The starting design is a 94-residue minibinder that lays a helix and a strand against its target, a maltogenic amylase-like C-terminal domain-containing protein from a Porphyromonadaceae bacterium.

Target sequence: MGEAAKTFAVLTYMLPGIPLIYSGQEVGLNRRLQFFEKDSINWTDNGGFTDLYTSLNALKKANKALLSQERDGKMTEIVNDNPVSVFSFKRVNEGNEIVCVFNLSKESVKVTFNDEVPGAGFTAFPNTGTATSVKEIELAPWEYRIFAKTS

Starting design: QPFFERLQLALSAAAFDDDDEDDEEAIEEALEEAIKIVILRFESRGVSGVATVTIYDKNDNPEIFTVTVDLDTKTVTVVDEDGDTVTLEFVIDN

Folding the sequences together gives this model.
């Protein structure tokens, strides 16, 4: 599995679910967009990331910010200066927080934030040390940073 | 009229391409992921808007999509370069 596949698996895990439901409205569909017409859009995620998902499941068990469905967990984008390639966001639920920064490109990038990221009281995932807050992060292709705070 | 903000997002389909998948399937997976990111960005801002989404194939050739998010109707409309259009309803599981 490539680094990019791992990065998108982690991203999908960290995002709230967004079911997309075909509404029956289309104009001039060709093969490119026809796949949206199915009753469900299935993404096959074959195993190969068992240790990764074990770590992510442990994180989700420990941090309420990753709970879904009608919980107080809120997702908020963190503003950055390279939003075309870098997706950065926070999820918050009852004092638990997750901060993520994803380089979704094949290029090394340097990204700058308006405020220091992740902020006070965070630890890095999967390493458990106290995270250092910075305004600028350099990310290798497909690299991501995940920070967690439980209060 | 709803407020429209323009955003840009670029993803590489190479992220979804392995030995068993063709280029079309990888592009479709990248596009679906891009649509979800666009929805979340407009939802986070609390405004409807339009995003230009560029999906690069494995040869770095771009495919460009216009993705319009309407937070009032909870719909996303995707238009490709040929003008083909699909509308999807979305629900966010927070």
């Amino acid at each position: 599995m490539g680094e990019a596949a791992k990065t998108f698996a982690v991203l999908t895990y960290m995002l709230p679910g967004i079911p997309l439901i075909y509404s029956g409205q289309e104009v001039g569909l060709n093969r490119r967009l026809q796949f949206f017409e199915k009753d469900s859009i299935n993404w096959t995620d074959n195993g190969g990331f068992t240790d990764l998902y074990t770590s992510l499941n442990a994180l989700k068990k420990a941090n309420k910010a990753l709970l879904s469905q009608e919980r107080d967990g809120k997702m908020t984008e963190i503003v950055n200066d390279n939003p075309v390639s870098v997706f950065s966001f926070k999820r918050v639920n009852e004092g638990n927080e997750i901060v993520c920064v994803f380089n979704l490109s094949k290029e090394s990038v340097k990204v700058t934030f308006n405020d220091e990221v992740p902020g006070a009281g965070f630890t890095a995932f999967p390493n458990t040390g106290t995270a250092t807050s910075v305004k600028e992060i350099e990310l290798a292709p497909w690299e991501y940073r995940i920070f967690a705070k439980t209060s | 009229q709803p407020f429209f903000e323009r955003l840009q997002l670029a993803l590489s389909a190479a992220a979804f391409d392995d030995d068993d998948e063709d280029d079309e399937e990888a592009i479709e997976e990248a596009l679906e992921e891009a649509i979800k990111i666009v929805i979340l960005r407009f939802e986070s801002r609390g405004v409807s808007g339009v995003a230009t989404v560029t999906i690069y194939d494995k040869n770095d050739n771009p495919e460009i999509f216009t993705v319009t998010v309407d937070l009032d109707t909870k719909t996303v409309t995707v238009v490709d370069e040929d003008g083909d259009t699909v509308t999807l309803e979305f629900v966010i599981d927070n």

All structures and effects on binding described here are computed by a model rather than measured.

The binder's first helix meets a largely hydrophobic target surface that includes Phe8, Ile18, Phe36 and Phe87, and its Arg41 and Arg45 form salt bridges with target Glu77. The binder's fifth strand and tail make backbone hydrogen bonds along the target from Val27 to Gly17. On the first strand, binder Ala10 makes another with target Val84.

## Round 1: Ala10Glu, Leu40Phe, Arg45Ala

Predicted affinity decreases sharply, and the model cannot place the binder reliably. In the starting design, binder Leu40 nestles among target Leu15, Pro16, Ile18 and Met75, where a rigid ring may not fit. Alanine cannot keep Arg45's salt bridge, and glutamate adds charge at Ala10's backbone contact. Any of these could be responsible.

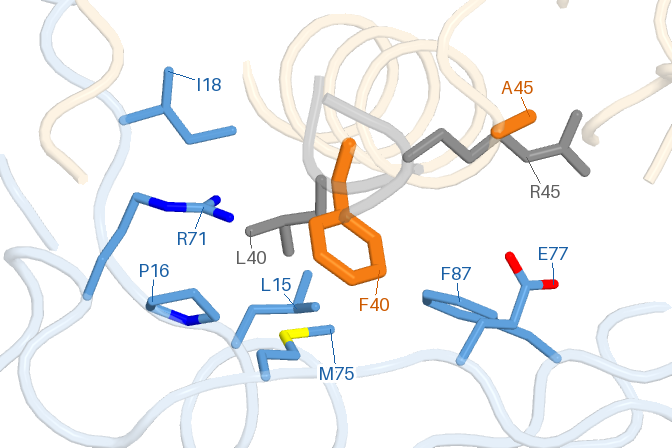
Leu40Phe and Arg45Ala near target Leu15, Pro16, Ile18, Met75 and Glu77, with old side chains gray, new ones orange and target residues blue. In every panel, a dashed line is a polar contact in that particular model; the text counts only contacts that most of the models share.

## Round 2: Leu9Asp, Glu28Gln, Glu89Ile

This variant comes out behind the starting design in the prediction. Binder Gln28 adds target Arg32 to its contact with Phe35, and binder Ile89 keeps its backbone bond while reaching target Ser23. However, binder Asp9 drifts from target Pro83 and Val84 toward Lys106 and Trp142, and neighboring Ala10 loses its hydrogen bond. A displaced first strand may outweigh the gains.

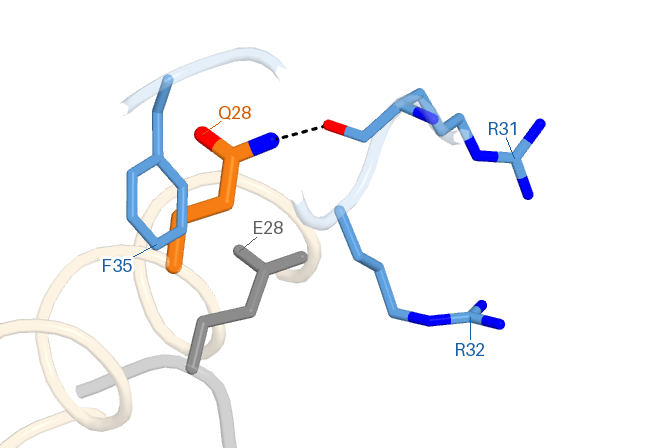
Glu28Gln beside target Arg31, Arg32 and Phe35.

## Round 3: Ile27Thr, Glu89Asp

Predicted affinity is essentially unchanged. The smaller Thr27 of the binder only grazes target Arg32, which isoleucine rested against. Binder Asp89 retains the bond to target Ile21, as isoleucine did in round 2, since that bond uses backbone atoms. The starting design stays in place.

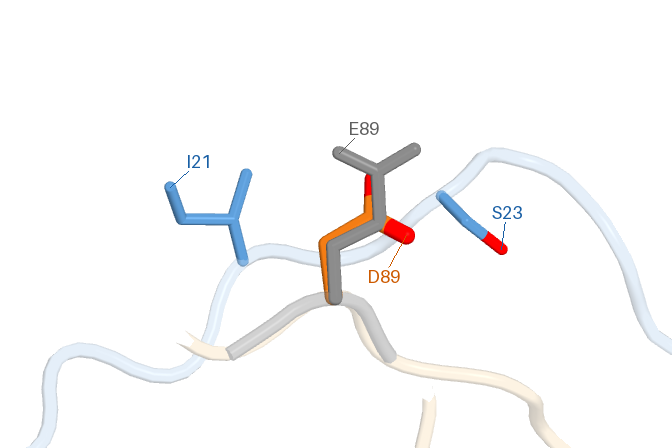
Glu89Asp with target Ile21 and Ser23.

## Round 4: Ala10Val, Glu29Phe, Asp80Leu

The prediction puts this variant about level with the starting design, and it is not kept. Binder Val10 preserves the backbone bond and adds side-chain contact with target Val84, while binder Phe29 reaches target Ser40 and Ile41. Binder Leu80 gives up aspartate's hydrogen bond to target Asn30 and its contact with Leu33. Gains and losses may cancel.

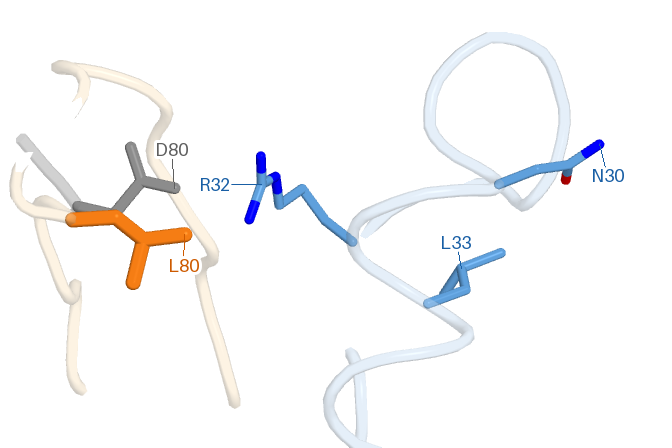
Asp80Leu near target Asn30, Arg32 and Leu33.

## Round 5: Glu33Asp, Ile37Arg

The pair comes out far behind in the prediction, with no dependable binding arrangement. In the starting helix, Glu33 touches target Phe8 and Ile37 lies against target Phe87. Aspartate offers less carbon chain for the first ring, and arginine brings a long, charged group to the second. Both plausibly suit this hydrophobic surface poorly, but their effects cannot be separated.

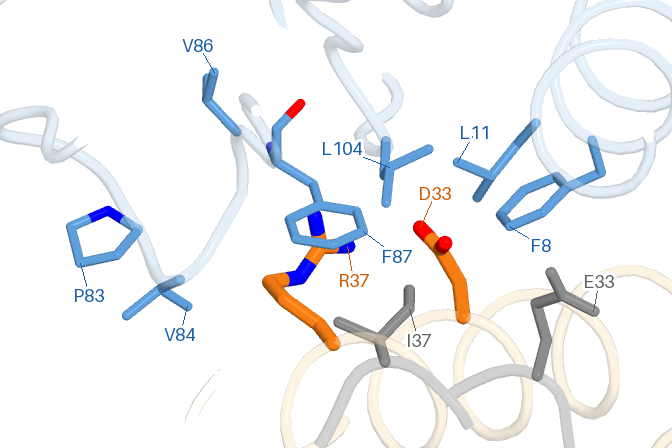
Ile37Arg and Glu33Asp near target Phe8, Leu11 and Phe87, with the variant laid onto the earlier design's pose.

## Round 6: Leu9Ala, Ser12Pro

Predicted affinity decreases. Binder Pro12 contacts target Ala4, whereas serine touched Trp142, and binder Ala9 makes only glancing contacts. The binder's Ala10 again loses its hydrogen bond, and its Ala15 and Phe16 leave target Trp142 and Phe8, respectively. Proline's restricted backbone or the loss of leucine's bulk could be unsettling this strand and loop.

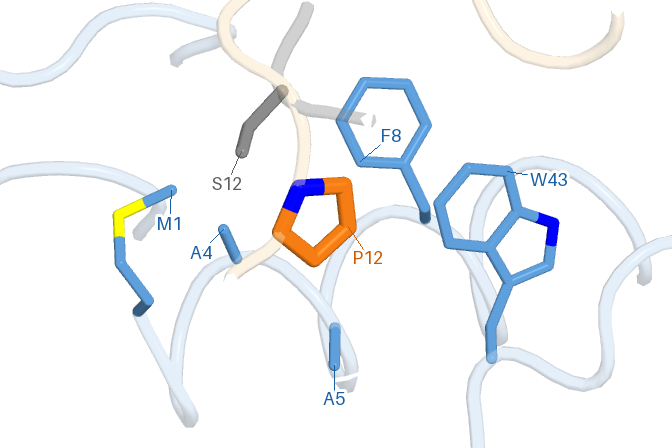
Ser12Pro near target Met1, Ala4 and Phe8, with the old binder laid onto the new pose.

## Round 7: Lys36Arg, Phe90Tyr

Predicted affinity increases, making this the best design so far. Like lysine, binder Arg36 lies along target Ile18 and Leu20, but it also hydrogen-bonds to the Ile18 backbone. Arginine suits such a spot because it combines a nonpolar stem with a hydrogen-donating tip. Binder Tyr90 settles against the same Ile18, which phenylalanine only brushed. Either could contribute, and both carry forward.

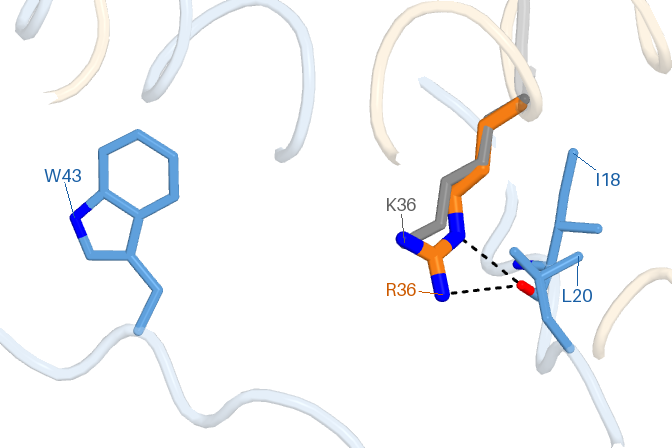
Lys36Arg beside target Ile18, Leu20 and Trp43.

## Round 8: Arg41Ile, Val86Lys

Against the round 7 design, predicted affinity decreases steeply, and the binder's position becomes uncertain. Binder Arg41 had paired with target Glu77, touched Phe87 and hydrogen-bonded to the backbone of target Pro83 and Val86. Isoleucine can make none of those polar interactions. Meanwhile, lysine replaces the binder's own Val86 among target Tyr22, Leu33 and Phe36, where burying a charge is probably costly.

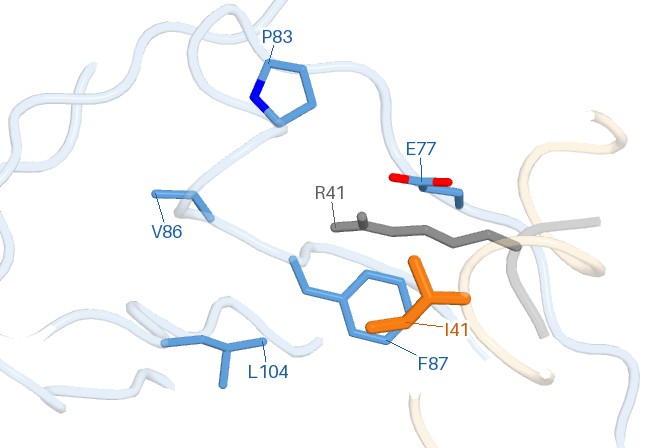
Arg41Ile with target Glu77, Pro83, Val86 and Phe87.

## Round 9: Thr85Asn, Ile92Pro

This variant falls far behind in the prediction, and no trustworthy complex emerges. Binder Thr85 had both touched target Val27 and bonded to its backbone, while binder Ile92 rested on target Pro16. Asparagine favors strands less than threonine does, and proline constrains the tail between two backbone-bonded residues. Either might disturb the pairing along this edge.

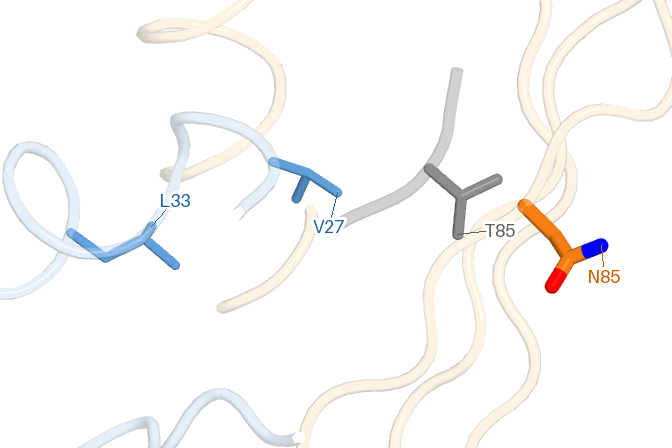
Thr85Asn next to target Val27 and Leu33.

## Round 10: Phe16Leu, Glu24Asp, Val86Ile

The mutations put the design behind in the prediction, although its contacts change little. Binder Leu16 still meets target Phe8, and binder Ile86 still sits among target Tyr22, Leu33 and Phe36. Binder Asp24 moves its salt bridge from target Arg31 to Arg32. These contacts do not clearly explain the decrease.

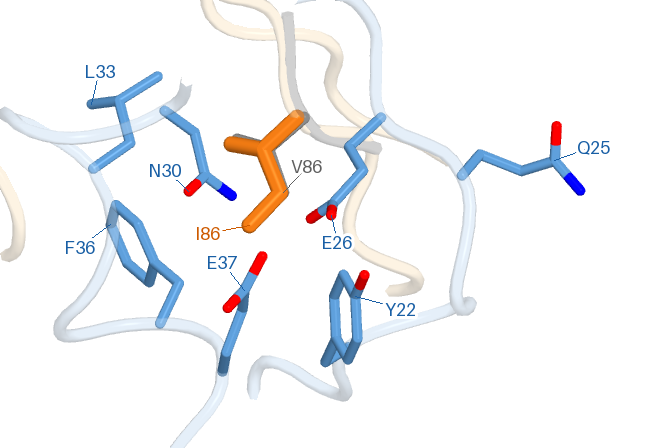
Val86Ile among target Tyr22, Leu33 and Phe36.

## Round 11: Leu7Ile, Arg36Lys

Predicted affinity holds about steady. Neither leucine nor isoleucine at binder position 7 has a lasting contact with the target. Lysine at 36 still touches target Ile18 but loses the backbone hydrogen bond and the Leu20 contact. This near-reversal cautions against crediting arginine alone for round 7, since Tyr90 may matter too. The best design so far keeps Arg36.

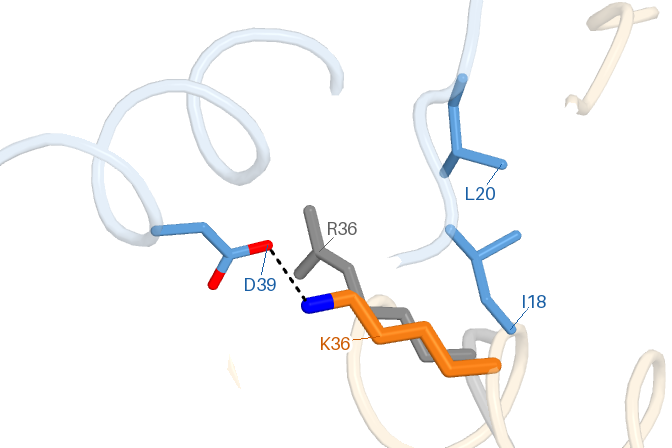
Arg36Lys near target Ile18, Leu20 and Asp39.

## Round 12: Glu28Lys, Glu33Leu

The variant comes out neither ahead nor behind in the prediction and is set aside. Binder Lys28 stays on target Phe35 and adds a hydrogen bond to the backbone of target Gln34. Binder Leu33 touches target Leu11 as well as Phe8, a reasonable match of nonpolar groups. Extra contacts evidently do not guarantee a predicted gain.

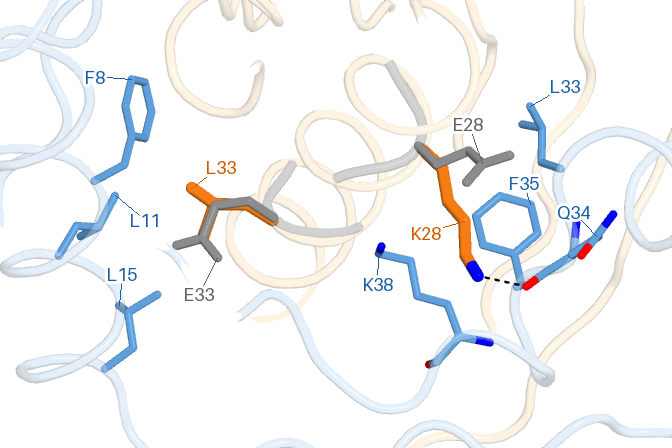
Glu28Lys and Glu33Leu with target Phe8, Leu11, Gln34 and Phe35.

## Round 13: Ile39Lys, Arg41Lys, Asp84Asn

There is a large decrease in predicted affinity, and the model finds no convincing placement. Lysine at binder position 41 keeps the charge but lacks arginine's broad hydrogen-bonding head. Binder Lys39 introduces charge where isoleucine touched target Ile18, and binder Asn84 neutralizes an aspartate that bonded to the backbone of target Asn30. Losing Arg41 is shared with round 8, which makes it a suspect without isolating it.

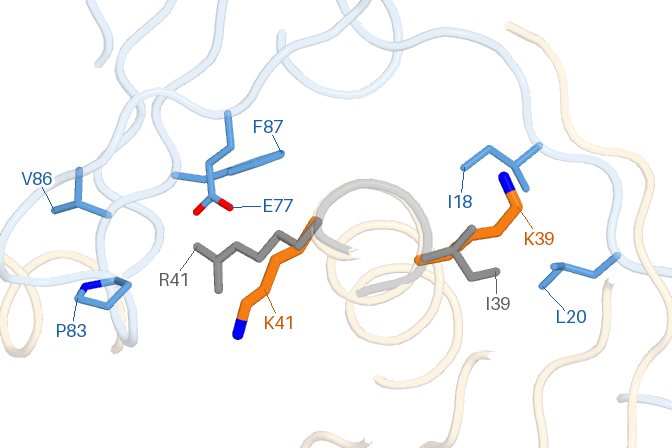
Arg41Lys and Ile39Lys near target Ile18, Glu77, Pro83 and Phe87, with the variant laid onto the earlier design's pose.

## Round 14: Leu11Trp, Ala15Val

Predicted affinity decreases with this pair. Binder Trp11 keeps target Phe8 but loses Leu104, and binder Val15 trades target Trp142 for Ala5. The binder also loses Ala10's hydrogen bond and Glu63's salt bridge to target Arg32. Both new side chains are larger, so crowding may push the first strand out of position.

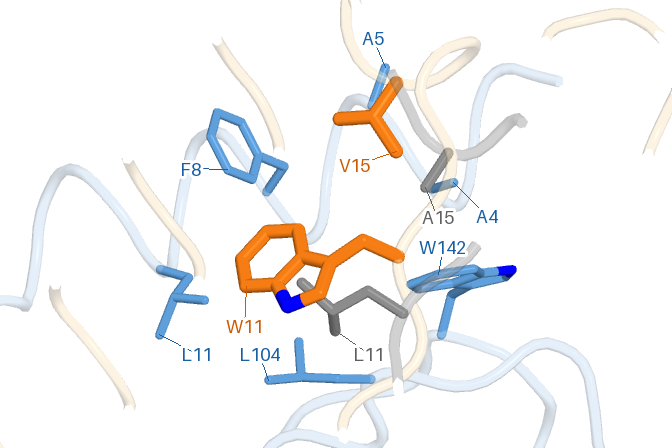
Ala15Val and Leu11Trp near target Ala4, Phe8, Leu104 and Trp142.

## Round 15: Glu32Gln, Gly83Glu

This variant comes out ahead in the prediction and becomes the best design so far. Binder Gln32 lies against target Phe35, whereas glutamate only skimmed Leu20 and Ile41. A neutral amide may sit more comfortably beside an aromatic ring. Binder Glu83 has no persistent target contact. The whole binder shifts, bringing its Arg36 and Ile39 onto target Pro19 and breaking Arg36's hydrogen bond, so the gain is hard to assign.

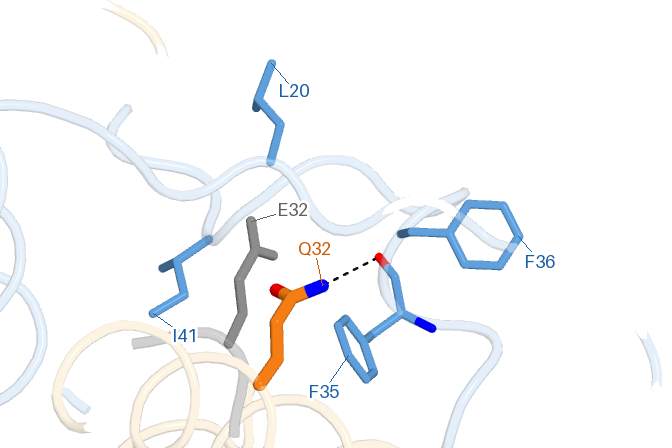
Glu32Gln with target Leu20, Phe35, Phe36 and Ile41.

## Round 16: Phe16Met, Ile27Asn, Thr87Ile

Compared with the round 15 design, predicted affinity decreases greatly. Binder Met16 keeps target Phe8 but loses Ile41, while binder positions 27 and 87 have little or no contact before or after. The binder moves again, losing Ala10's hydrogen bond and Glu24's salt bridge to target Arg32. Replacing Phe16 also accompanied a decrease in round 10, so its ring may help seat the loop.

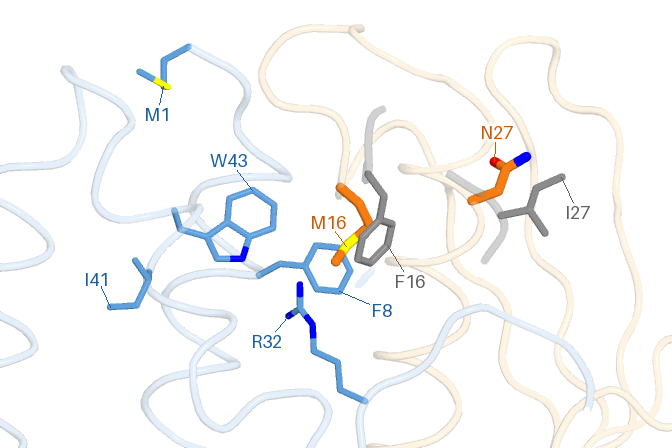
Phe16Met and Ile27Asn near target Phe8, Arg32 and Ile41.

## Round 17: Leu7Asp, Leu9Val, Glu33Phe

Predicted affinity increases, and all three mutations enter the best design so far. Binder Glu33 had lost steady contact with the target, but phenylalanine there reaches target Phe8, Leu11 and Trp43. Binder Asp7 remains away from the interface, and Val9 only brushes target Val84. The binder shifts, restoring Arg36's hydrogen bond. The new aromatic contact is the likeliest explanation, though it is not tested alone. Leucine in round 12 did not reach Trp43, so size and shape may matter.

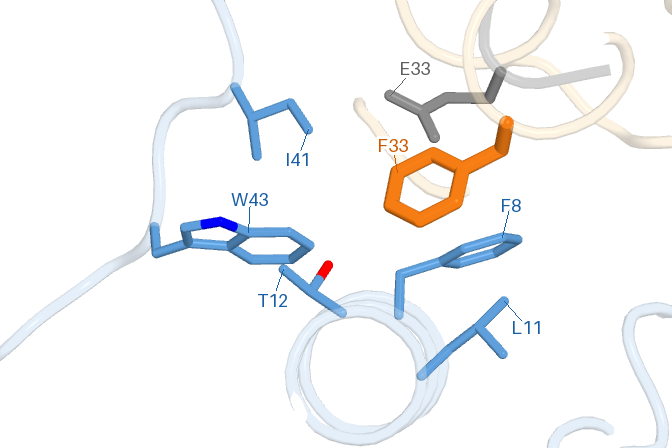
Glu33Phe among target Phe8, Leu11 and Trp43.

## Round 18: Thr66Glu, Val91Thr

The prediction shows no appreciable change, and neither mutation is kept. Binder position 66 stays clear of the target. Binder Thr91, branched like valine, preserves the backbone hydrogen bond to target Pro19.

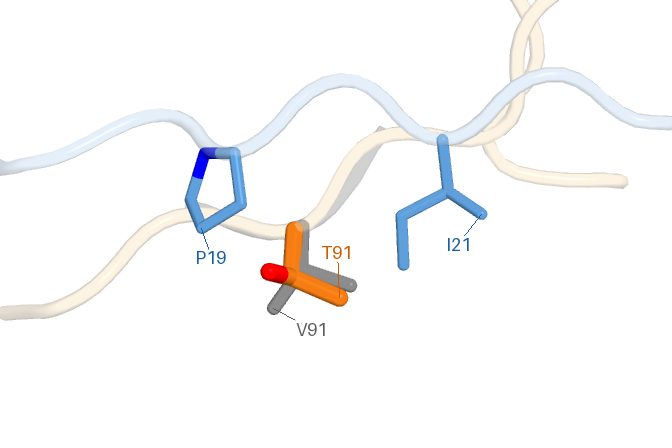
Val91Thr beside target Pro19 and Ile21.

## What the predictions favor

The best design overall comes from round 17 and carries Leu7Asp, Leu9Val, Glu32Gln, Glu33Phe, Lys36Arg, Gly83Glu and Phe90Tyr. It comes out far ahead of the starting design in the prediction, with a confidently modelled interface.

Final design: QPFFERDQVALSAAAFDDDDEDDEEAIEEALQFAIRIVILRFESRGVSGVATVTIYDKNDNPEIFTVTVDLDTKTVTVVDEDEDTVTLEYVIDN

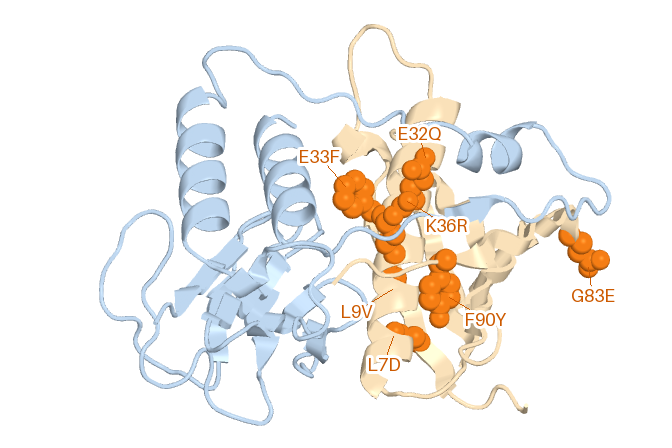
The whole final complex, with the target pale blue, the binder pale orange and side chains that differ from the start as orange spheres.

Because mutations come in groups, individual preferences remain inferences. On the binder's helix, the predictions favor an aromatic residue at 33 for target Phe8, Leu11 and Trp43, and neutral glutamine at 32 for target Phe35 and Phe36. They favor aliphatic Ile37 and Leu40 against target Phe87 and its surroundings, with arginines at 41 and 45 facing target Glu77. Either arginine or lysine appears acceptable at 36.

Along the binder's fifth strand and tail, the predictions favor intact backbone pairing, with Val86 and Leu88 covering target Tyr22 and Phe36. Conservative changes at binder positions 89 and 91 are tolerated. Around the edge, the best design keeps acidic residues at 24, 60 and 63 opposite target Arg32 and Lys106.

The predictions also favor preserving the bond from binder Ala10 to target Val84, whose loss repeatedly accompanies decreases, along with binder Leu11, Ala15 and Phe16 near target Phe8. The changes to avoid, on this evidence, are extra bulk at binder positions 11 and 15, proline at 12 or 92, charge at 37, 39 or 86, and replacement of Arg41.